Side-chain replacements in a nanobody modelled against a periplasmic divalent cation tolerance protein

A tyrosine, set in a loop between a proline and an aspartate, marked the site studied on the periplasmic divalent cation tolerance protein from Salinarimonadaceae. Neighbouring helices and strands surrounded it with acidic, aromatic and small nonpolar side chains. All structures and binding outcomes described here were computed, and none was measured.

Target sequence: MDQPLFVYTTFPDVQTARRIAGLLVAEKLCACLNLLPGMHALYRHDGAVAEDTEVAAIVKTRAALADAVEARIRDAHPYDTPVFFRIDVTTADAATRAWLMAETGAT

Starting nanobody sequence: QVQLQESGGGSVQAGGSLKLSCAASGRGFANYNFGWFRQAPGQDREFVATIDYNDDTKYADSVKGRFTISRDNAKNTGYLQMNSLKPEDTAVYYCAAFRRKSALTPDYEYYWGQGTQVTVSS

Here is the predicted structure of the unmutated complex.
């Protein structure tokens, strides 16, 4: 039995994020992506704190597709090494789970 | 890894035109920013034009209105149409593909062609 899963990633801008999100939805690799623009990423670089403004993304998919989602995003991403985190979904209500499975080709 | 090769350079009289091509091999050319740079003898390499992965273009002031950058991602090729050429456009022209290394660094990786000579006679 497959499980809902979120993949967290980031994009440099909304145009890129929308383009790649459209590819994943059309290819049934996710049921939806949430795109959250205006995200400030702060991180260490060369001994100082660097800051970027990016788009955070939550990919709503299922565990069996997670590798394919990441590979597809990596293939279209303008960074050489995009970041990916997988976030387990403990539970989803029945209607939401059914929608997610249907939109990702599990039923 | 992208590998780049320029072509289309040569000699031309002032006021003439040339079209440079840059053939890319390797994966993912469409994901890269693409640009043309040039270097005259005794000078630093200078920016000429870029077209990013979103197809937004930028030009050096010295070439605006005369040069047009373009790309055809289906053919893995970038172009520079150079019109109304002047003797000061004489240089070795380099194409470059570049992209940000990761979400965790502002650093870019550049891949360069070998260069093609453009000579404009007065």
């Amino acid at each position: 039995m497959d499980q809902p899963l979120f993949v967290y990633t980031t994009f440099p801008d909304v145009q890129t994020a929308r383009r790649i999100a459209g590819l994943l939805v059309a290819e049934k690799l996710c049921a939806c992506l949430n795109l959250l623009p205006g995200m400030h990423a702060l991180y260490r670089h060369d001994g100082a704190v660097a800051e970027d403004t990016e788009v955070a993304a939550i990919v709503k998919t299922r565990a069996a597709l997670a590798d394919a989602v990441e590979a597809r995003i990596r293939d279209a991403h303008p960074y050489d090494t995009p970041v990916f985190f997988r976030i387990d979904v403990t539970t989803a209500d029945a209607a939401t789970r059914a929608w997610l499975m249907a939109e990702t080709g599990a039923t | 890894q992208v590998q780049l090769q320029e072509s289309g350079g040569g000699s031309v009289q002032a006021g003439g035109s040339l079209k440079l091509s840059c053939a890319a091999s390797g994966r993912g050319f469409a994901n890269y920013n693409f640009g043309w740079f040039r270097q005259a003898p005794g000078q630093d390499r200078e920016f000429v034009a870029t077209i990013d992965y979103n197809d937004d273009t930028k030009y050096a002031d010295s070439v605006k209105g005369r040069f047009t950058i373009s790309r055809d991602n289906a053919k893995n090729t970038g172009y520079l149409q150079m019109n109304s050429l002047k003797p000061e456009d004489t240089a070795v022209y380099y194409c470059a593909a570049f992209r940000r290394k990761s979400a965790l660094t502002p650093d870019y990786e550049y891949y360069w062609g070998q260069g093609t000579q453009v000579t404009v006679s007065s």

Residues were numbered sequentially along each chain, without an antibody scheme. Binder residues 99 to 107, in CDR3, lay against the target's tyrosine, Y79, and its loop, and reached the target's strand residues Y43, H45 and D52. CDR1 met the target near D75, and CDR2 met it near D13. Each candidate was made from and compared with the template, the best design up to that point.

The first candidate, P106L in CDR3, left predicted binding about the same. Proline had rested against target Y43 and H45. Leucine kept only H45, adding a backbone hydrogen bond to it, while binder D107 lost its own bond to that histidine. These changes may have cancelled, and the starting design remained the template.

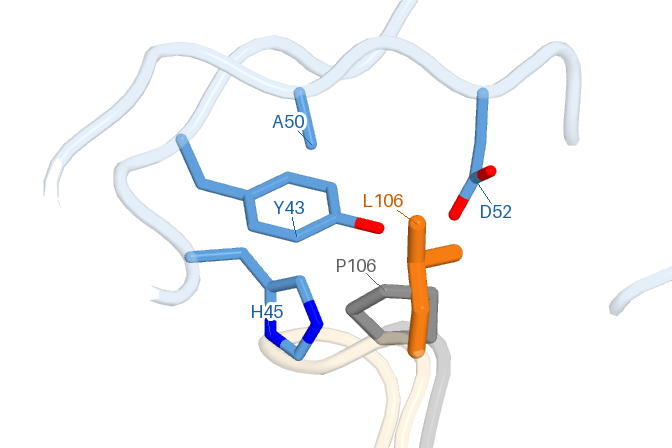
P106L near target Y43, H45 and D52, with the old side chain in gray, the new one in orange and target residues in blue. The close-ups each come from a single predicted structure, whose polar contacts are dashed; the text goes by what most predictions agree on, which may be fewer bonds.

With R99I, also in CDR3, predicted binding was stronger, and this candidate became the template. Isoleucine lay against target P78, Y79 and D80 as arginine had, but gave up the salt bridge to D80. A compact nonpolar side chain probably suited the proline and tyrosine rings better than a flexible, charged one that is costly to withdraw from water.

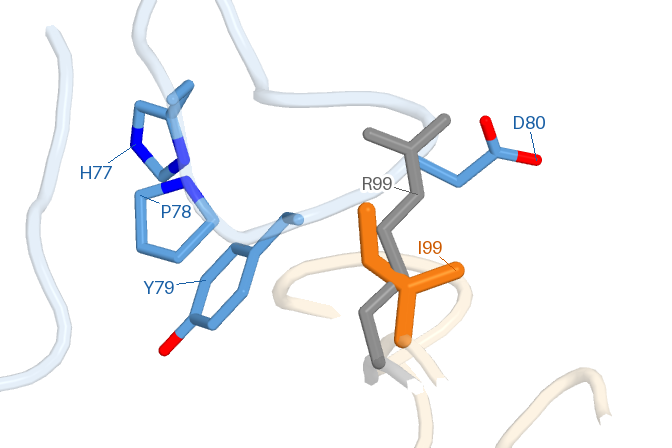
R99I beside target P78, Y79 and D80.

P106R ranked level with the template and was not kept. Arginine retained contact with target H45 and exchanged proline's contact with Y43 for a hydrogen bond to the target's E51 backbone and a salt bridge to its D52. The cost of immobilising a long side chain may have offset these polar gains.

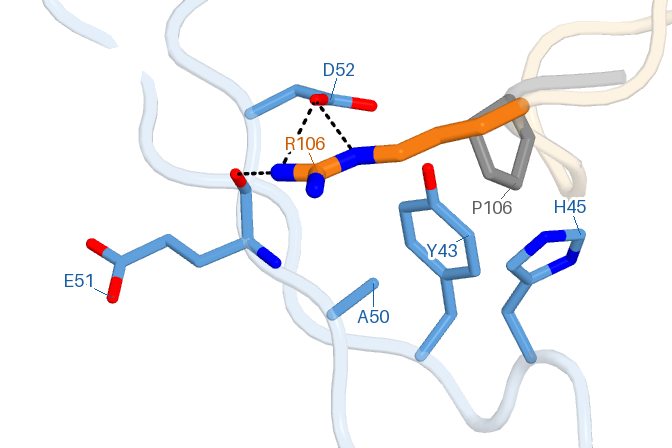
P106R with target Y43, H45, E51 and D52.

A candidate combining N31T in CDR1 with T105H in CDR3 was expected to be a weaker binder and was set aside. Threonine still touched target A76 and H77 but lacked asparagine's hydrogen bonds to the target backbone at D75 and H77. Binder position 105 only grazed target Y43 and H45 before and after, while binder L104 gained contact with Y43. The missing bonds were a plausible cause, although neither replacement was isolated.

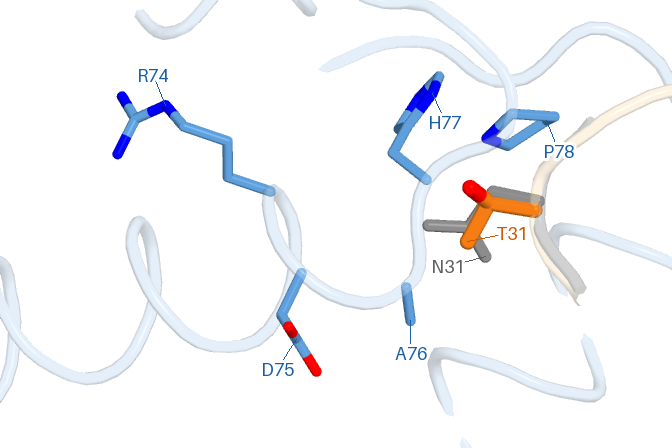
N31T beside target D75, A76 and H77.

Together, Y53E in CDR2 and S102A in CDR3 were predicted to be severely damaging and were discarded. Tyrosine had lain against target P12 and P78 and hydrogen-bonded to D13, while serine had touched target T81. The candidate could not be placed reliably, leaving its contacts unknown. Glutamate would remove a ring and bring negative charge near D13, but its share of the loss remained uncertain.

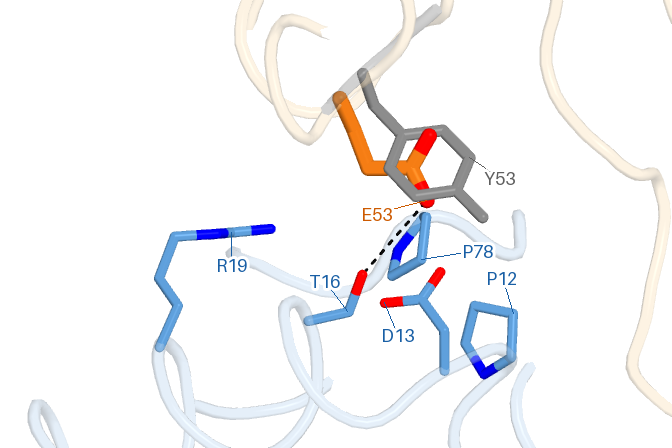
Y53E near target P12, D13 and P78.

N31R was predicted to be tolerated, without benefit, so asparagine stayed. Arginine lost the bond to target D75 and the packing against A76 and H77, but hydrogen-bonded to the target backbone at H77, Y79 and D80 and formed a salt bridge with D80. One way of engaging the backbone apparently substituted for another.

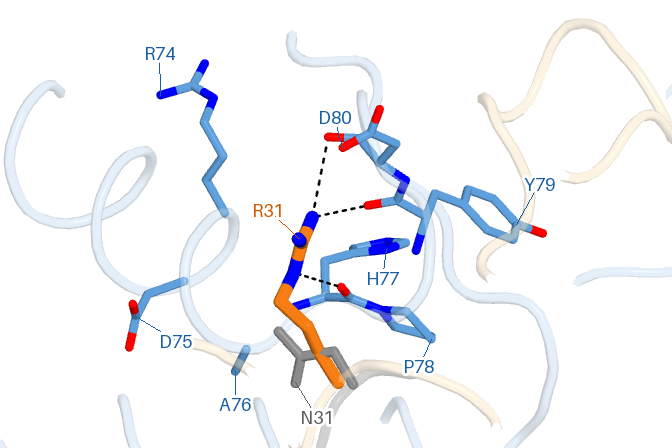
N31R with target D75, H77, Y79 and D80.

The CDR3 pair R100Y and P106I ranked far lower and was dropped. In the template, arginine had formed a salt bridge with target D52, hydrogen-bonded to Y43, leaned on Y79 and paired its backbone with that of D80. Proline had touched target Y43 and H45. No dependable arrangement emerged for the candidate. Tyrosine's inability to form the salt bridge suggested a cause, though isoleucine could also have contributed.

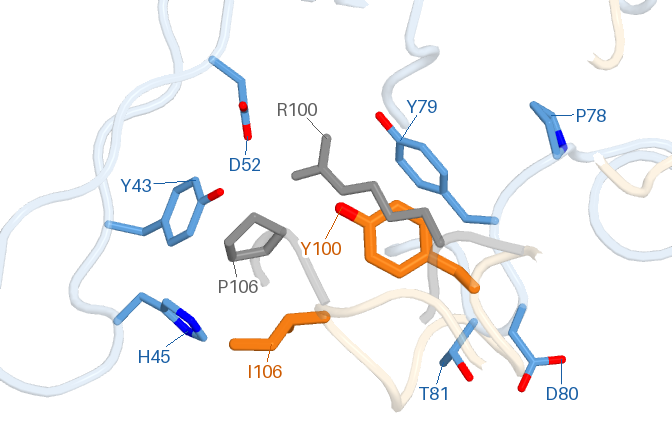
R100Y and P106I, laid onto the earlier design's pose, near target Y43, H45, D52 and Y79.

A103P in CDR3 made no appreciable difference to predicted binding and was not adopted. Proline met target Y79 and V83 just as alanine had, suggesting that this nonpolar patch accepted a small ring but gained nothing from it.

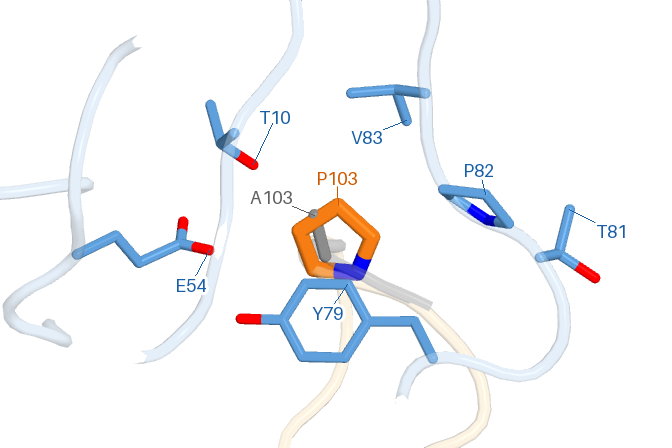
A103P beside target Y79, T81 and V83.

Predicted binding was weaker with N31L, and the template stood. Leucine touched only target A76, losing the packing against H77 and the hydrogen bonds to the D75 and H77 backbone. Because leucine resembles asparagine in size but has no side-chain donor, this single replacement implied that hydrogen bonding mattered here.

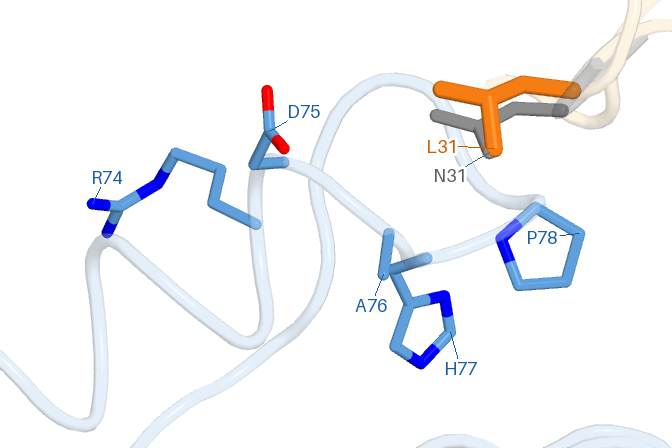
N31L near target D75, A76 and H77.

L104W in CDR3 was predicted to be advantageous and joined R99I in the template. Leucine had touched target V83, whereas tryptophan spanned both T81 and V83. The adjacent binder residue, A103, also gained a hydrogen bond between its backbone and that of T81. The broad indole ring probably covered more surface and helped settle the two loops together.

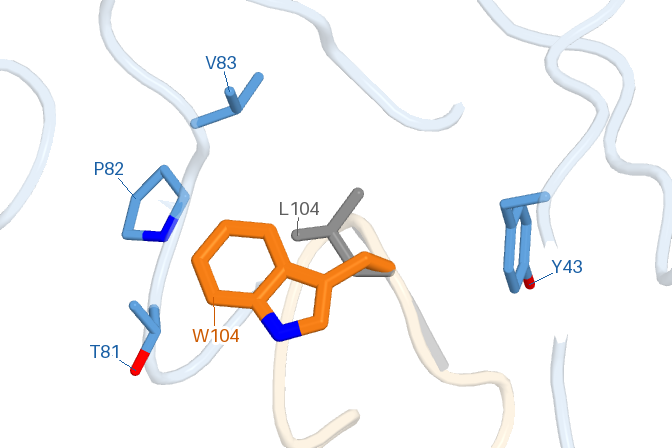
L104W with target T81, P82 and V83.

The candidate carrying N31W and R100M was expected to be a much weaker binder and went no further. Its position on the target was too uncertain to assign contacts. Tryptophan was unlikely to reproduce asparagine's bonds to the target backbone at D75 and H77, and methionine lacked the charged group that had joined target D52 and Y43. Either change, or both, could have been responsible.

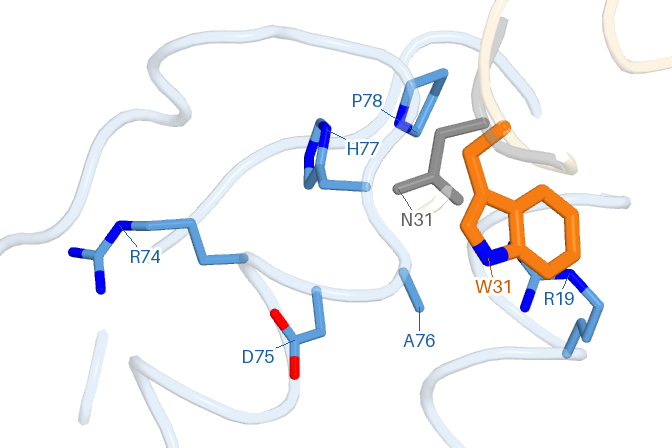
N31W beside target D75, A76 and H77.

G28R in CDR1, combined with T105D in CDR3, ranked higher, and both entered the template. Glycine had made no consistent contact, but arginine hydrogen-bonded to the backbone of target R74, lay against D75 and formed a salt bridge with D80. Threonine had hydrogen-bonded to target H45 in this template, whereas aspartate merely brushed Y43 and H45. Binder D107 also came near the similarly charged target D46. The arginine contacts offered the more visible explanation, but the two effects were not separated.

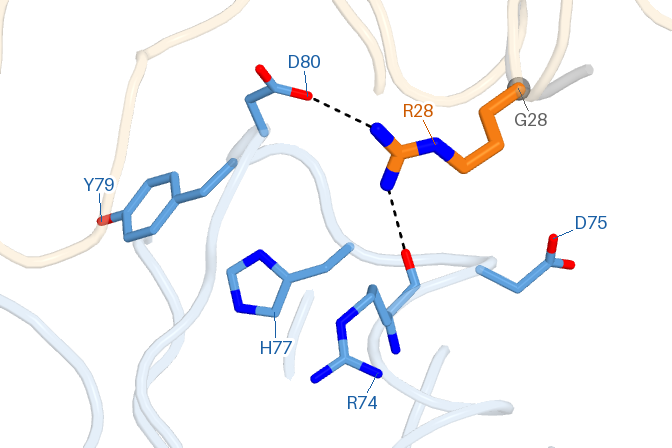
G28R near target R74, D75 and D80.

Y53N with W104N weakened predicted binding, and neither was retained. Binder N53 kept target P78 and hydrogen-bonded to T16, but lost P12 and D13. Binder N104 touched target Y43 in place of T81 and V83, and the backbone bond from binder A103 to T81 disappeared. Small amides seemed poor substitutes for aromatic surface at one or both positions.

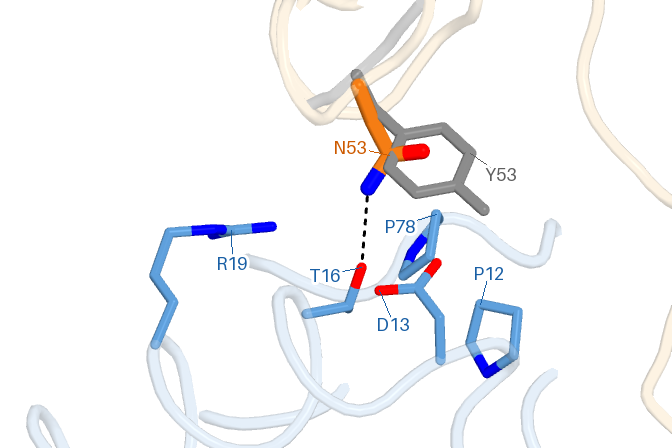
Y53N with target P12, D13, T16 and P78.

R28K ranked about the same, leaving arginine in place. Lysine stayed against target D75 without the hydrogen bond to R74 or the salt bridge to D80. Those interactions therefore appeared dispensable, and a long, positive side chain near this acidic patch may have been sufficient.

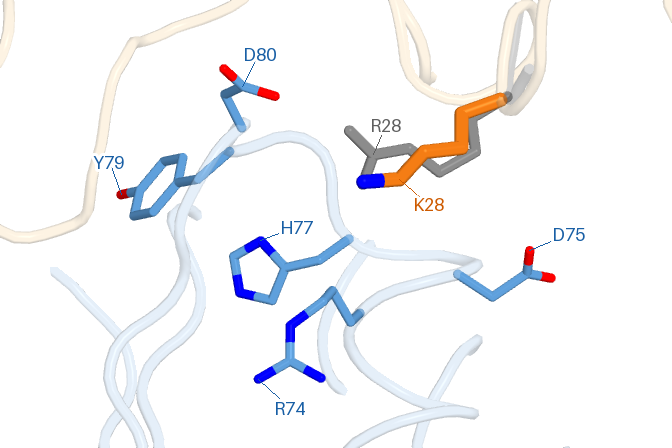
R28K beside target R74, D75 and D80.

S102W was predicted to be damaging and was not carried forward. Tryptophan touched target T81 as serine had, but binder A103 lost its backbone bond to T81 and binder W104 lost its packing there. The added bulk probably displaced these neighbours from the target loop.

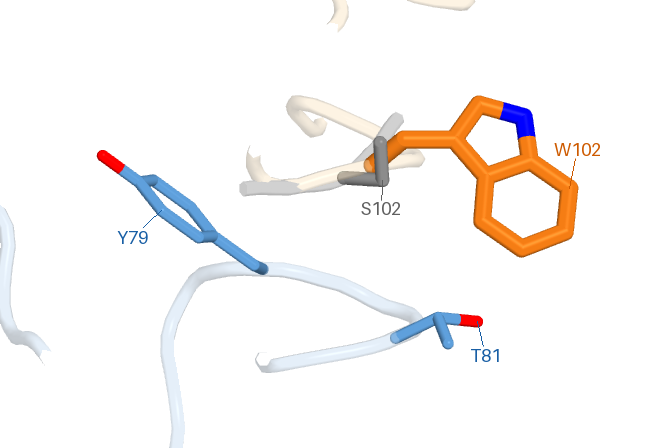
S102W near target Y79 and T81.

Predicted binding was far weaker with R100L, so arginine was kept. Leucine preserved the contact with target Y79 and the backbone pairing with D80, but lost the salt bridge to D52 and the hydrogen bond to Y43. Binder A103 also lost its bond to target T81 and its contact with V83. The charged tip of arginine thus appeared to anchor CDR3, consistent with both earlier pairs that had removed it.

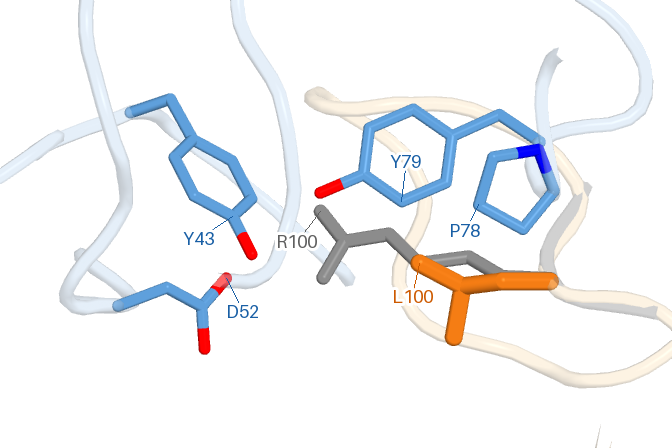
R100L with target Y43, D52 and Y79.

The combination of Y53L and A103V ranked far below the template and was rejected. Leucine kept target P78 but lost P12 and the hydrogen bond to D13. Valine added target P82 to alanine's contacts with Y79 and V83, but lost the backbone bond to T81. Elsewhere, binder R28 lost its salt bridge to target D80, binder N31 its bond to target H77, and binder W104 its contact with target V83. Such scattered losses suggested a shift across the interface, attributable to neither replacement alone.

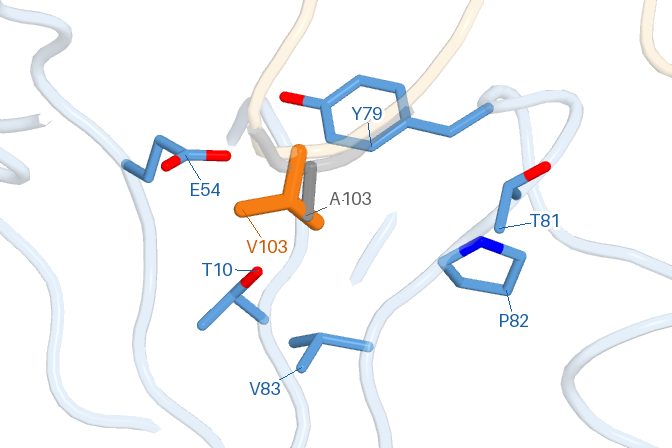
A103V beside target Y79, T81, P82 and V83.

The best design overall carried G28R, R99I, L104W and T105D. It ranked far higher than the starting nanobody, and its interface was predicted with confidence.

Final nanobody sequence: QVQLQESGGGSVQAGGSLKLSCAASGRRFANYNFGWFRQAPGQDREFVATIDYNDDTKYADSVKGRFTISRDNAKNTGYLQMNSLKPEDTAVYYCAAFIRKSAWDPDYEYYWGQGTQVTVSS

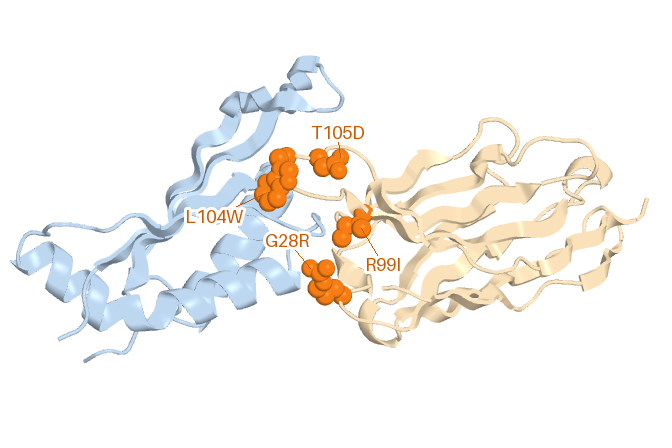
The whole final complex, with the target in pale blue, the binder in pale orange and the side chains that differ from the start as orange spheres.

Taken together, the predictions favored a binder anchored by arginine at position 100, reaching target D52 and Y43, with the CDR3 backbone paired along target D80 and T81. Around that anchor they favored nonpolar isoleucine at 99, a small residue at 102, alanine or proline at 103, and tryptophan at 104 over target T81 and V83. In CDR1 they favored a donor to the target backbone at 31 and arginine or lysine at 28, although the benefit of that positive residue was seen only alongside T105D. Tyrosine at binder position 53, against target P12, D13 and P78, seemed worth preserving, though it was replaced only in pairs. Position 106 accepted proline, leucine or arginine. The predictions argued against removing the charge at 100, placing a nonpolar side chain at 31 or crowding 102, and against assuming that an extra salt bridge would by itself improve a design.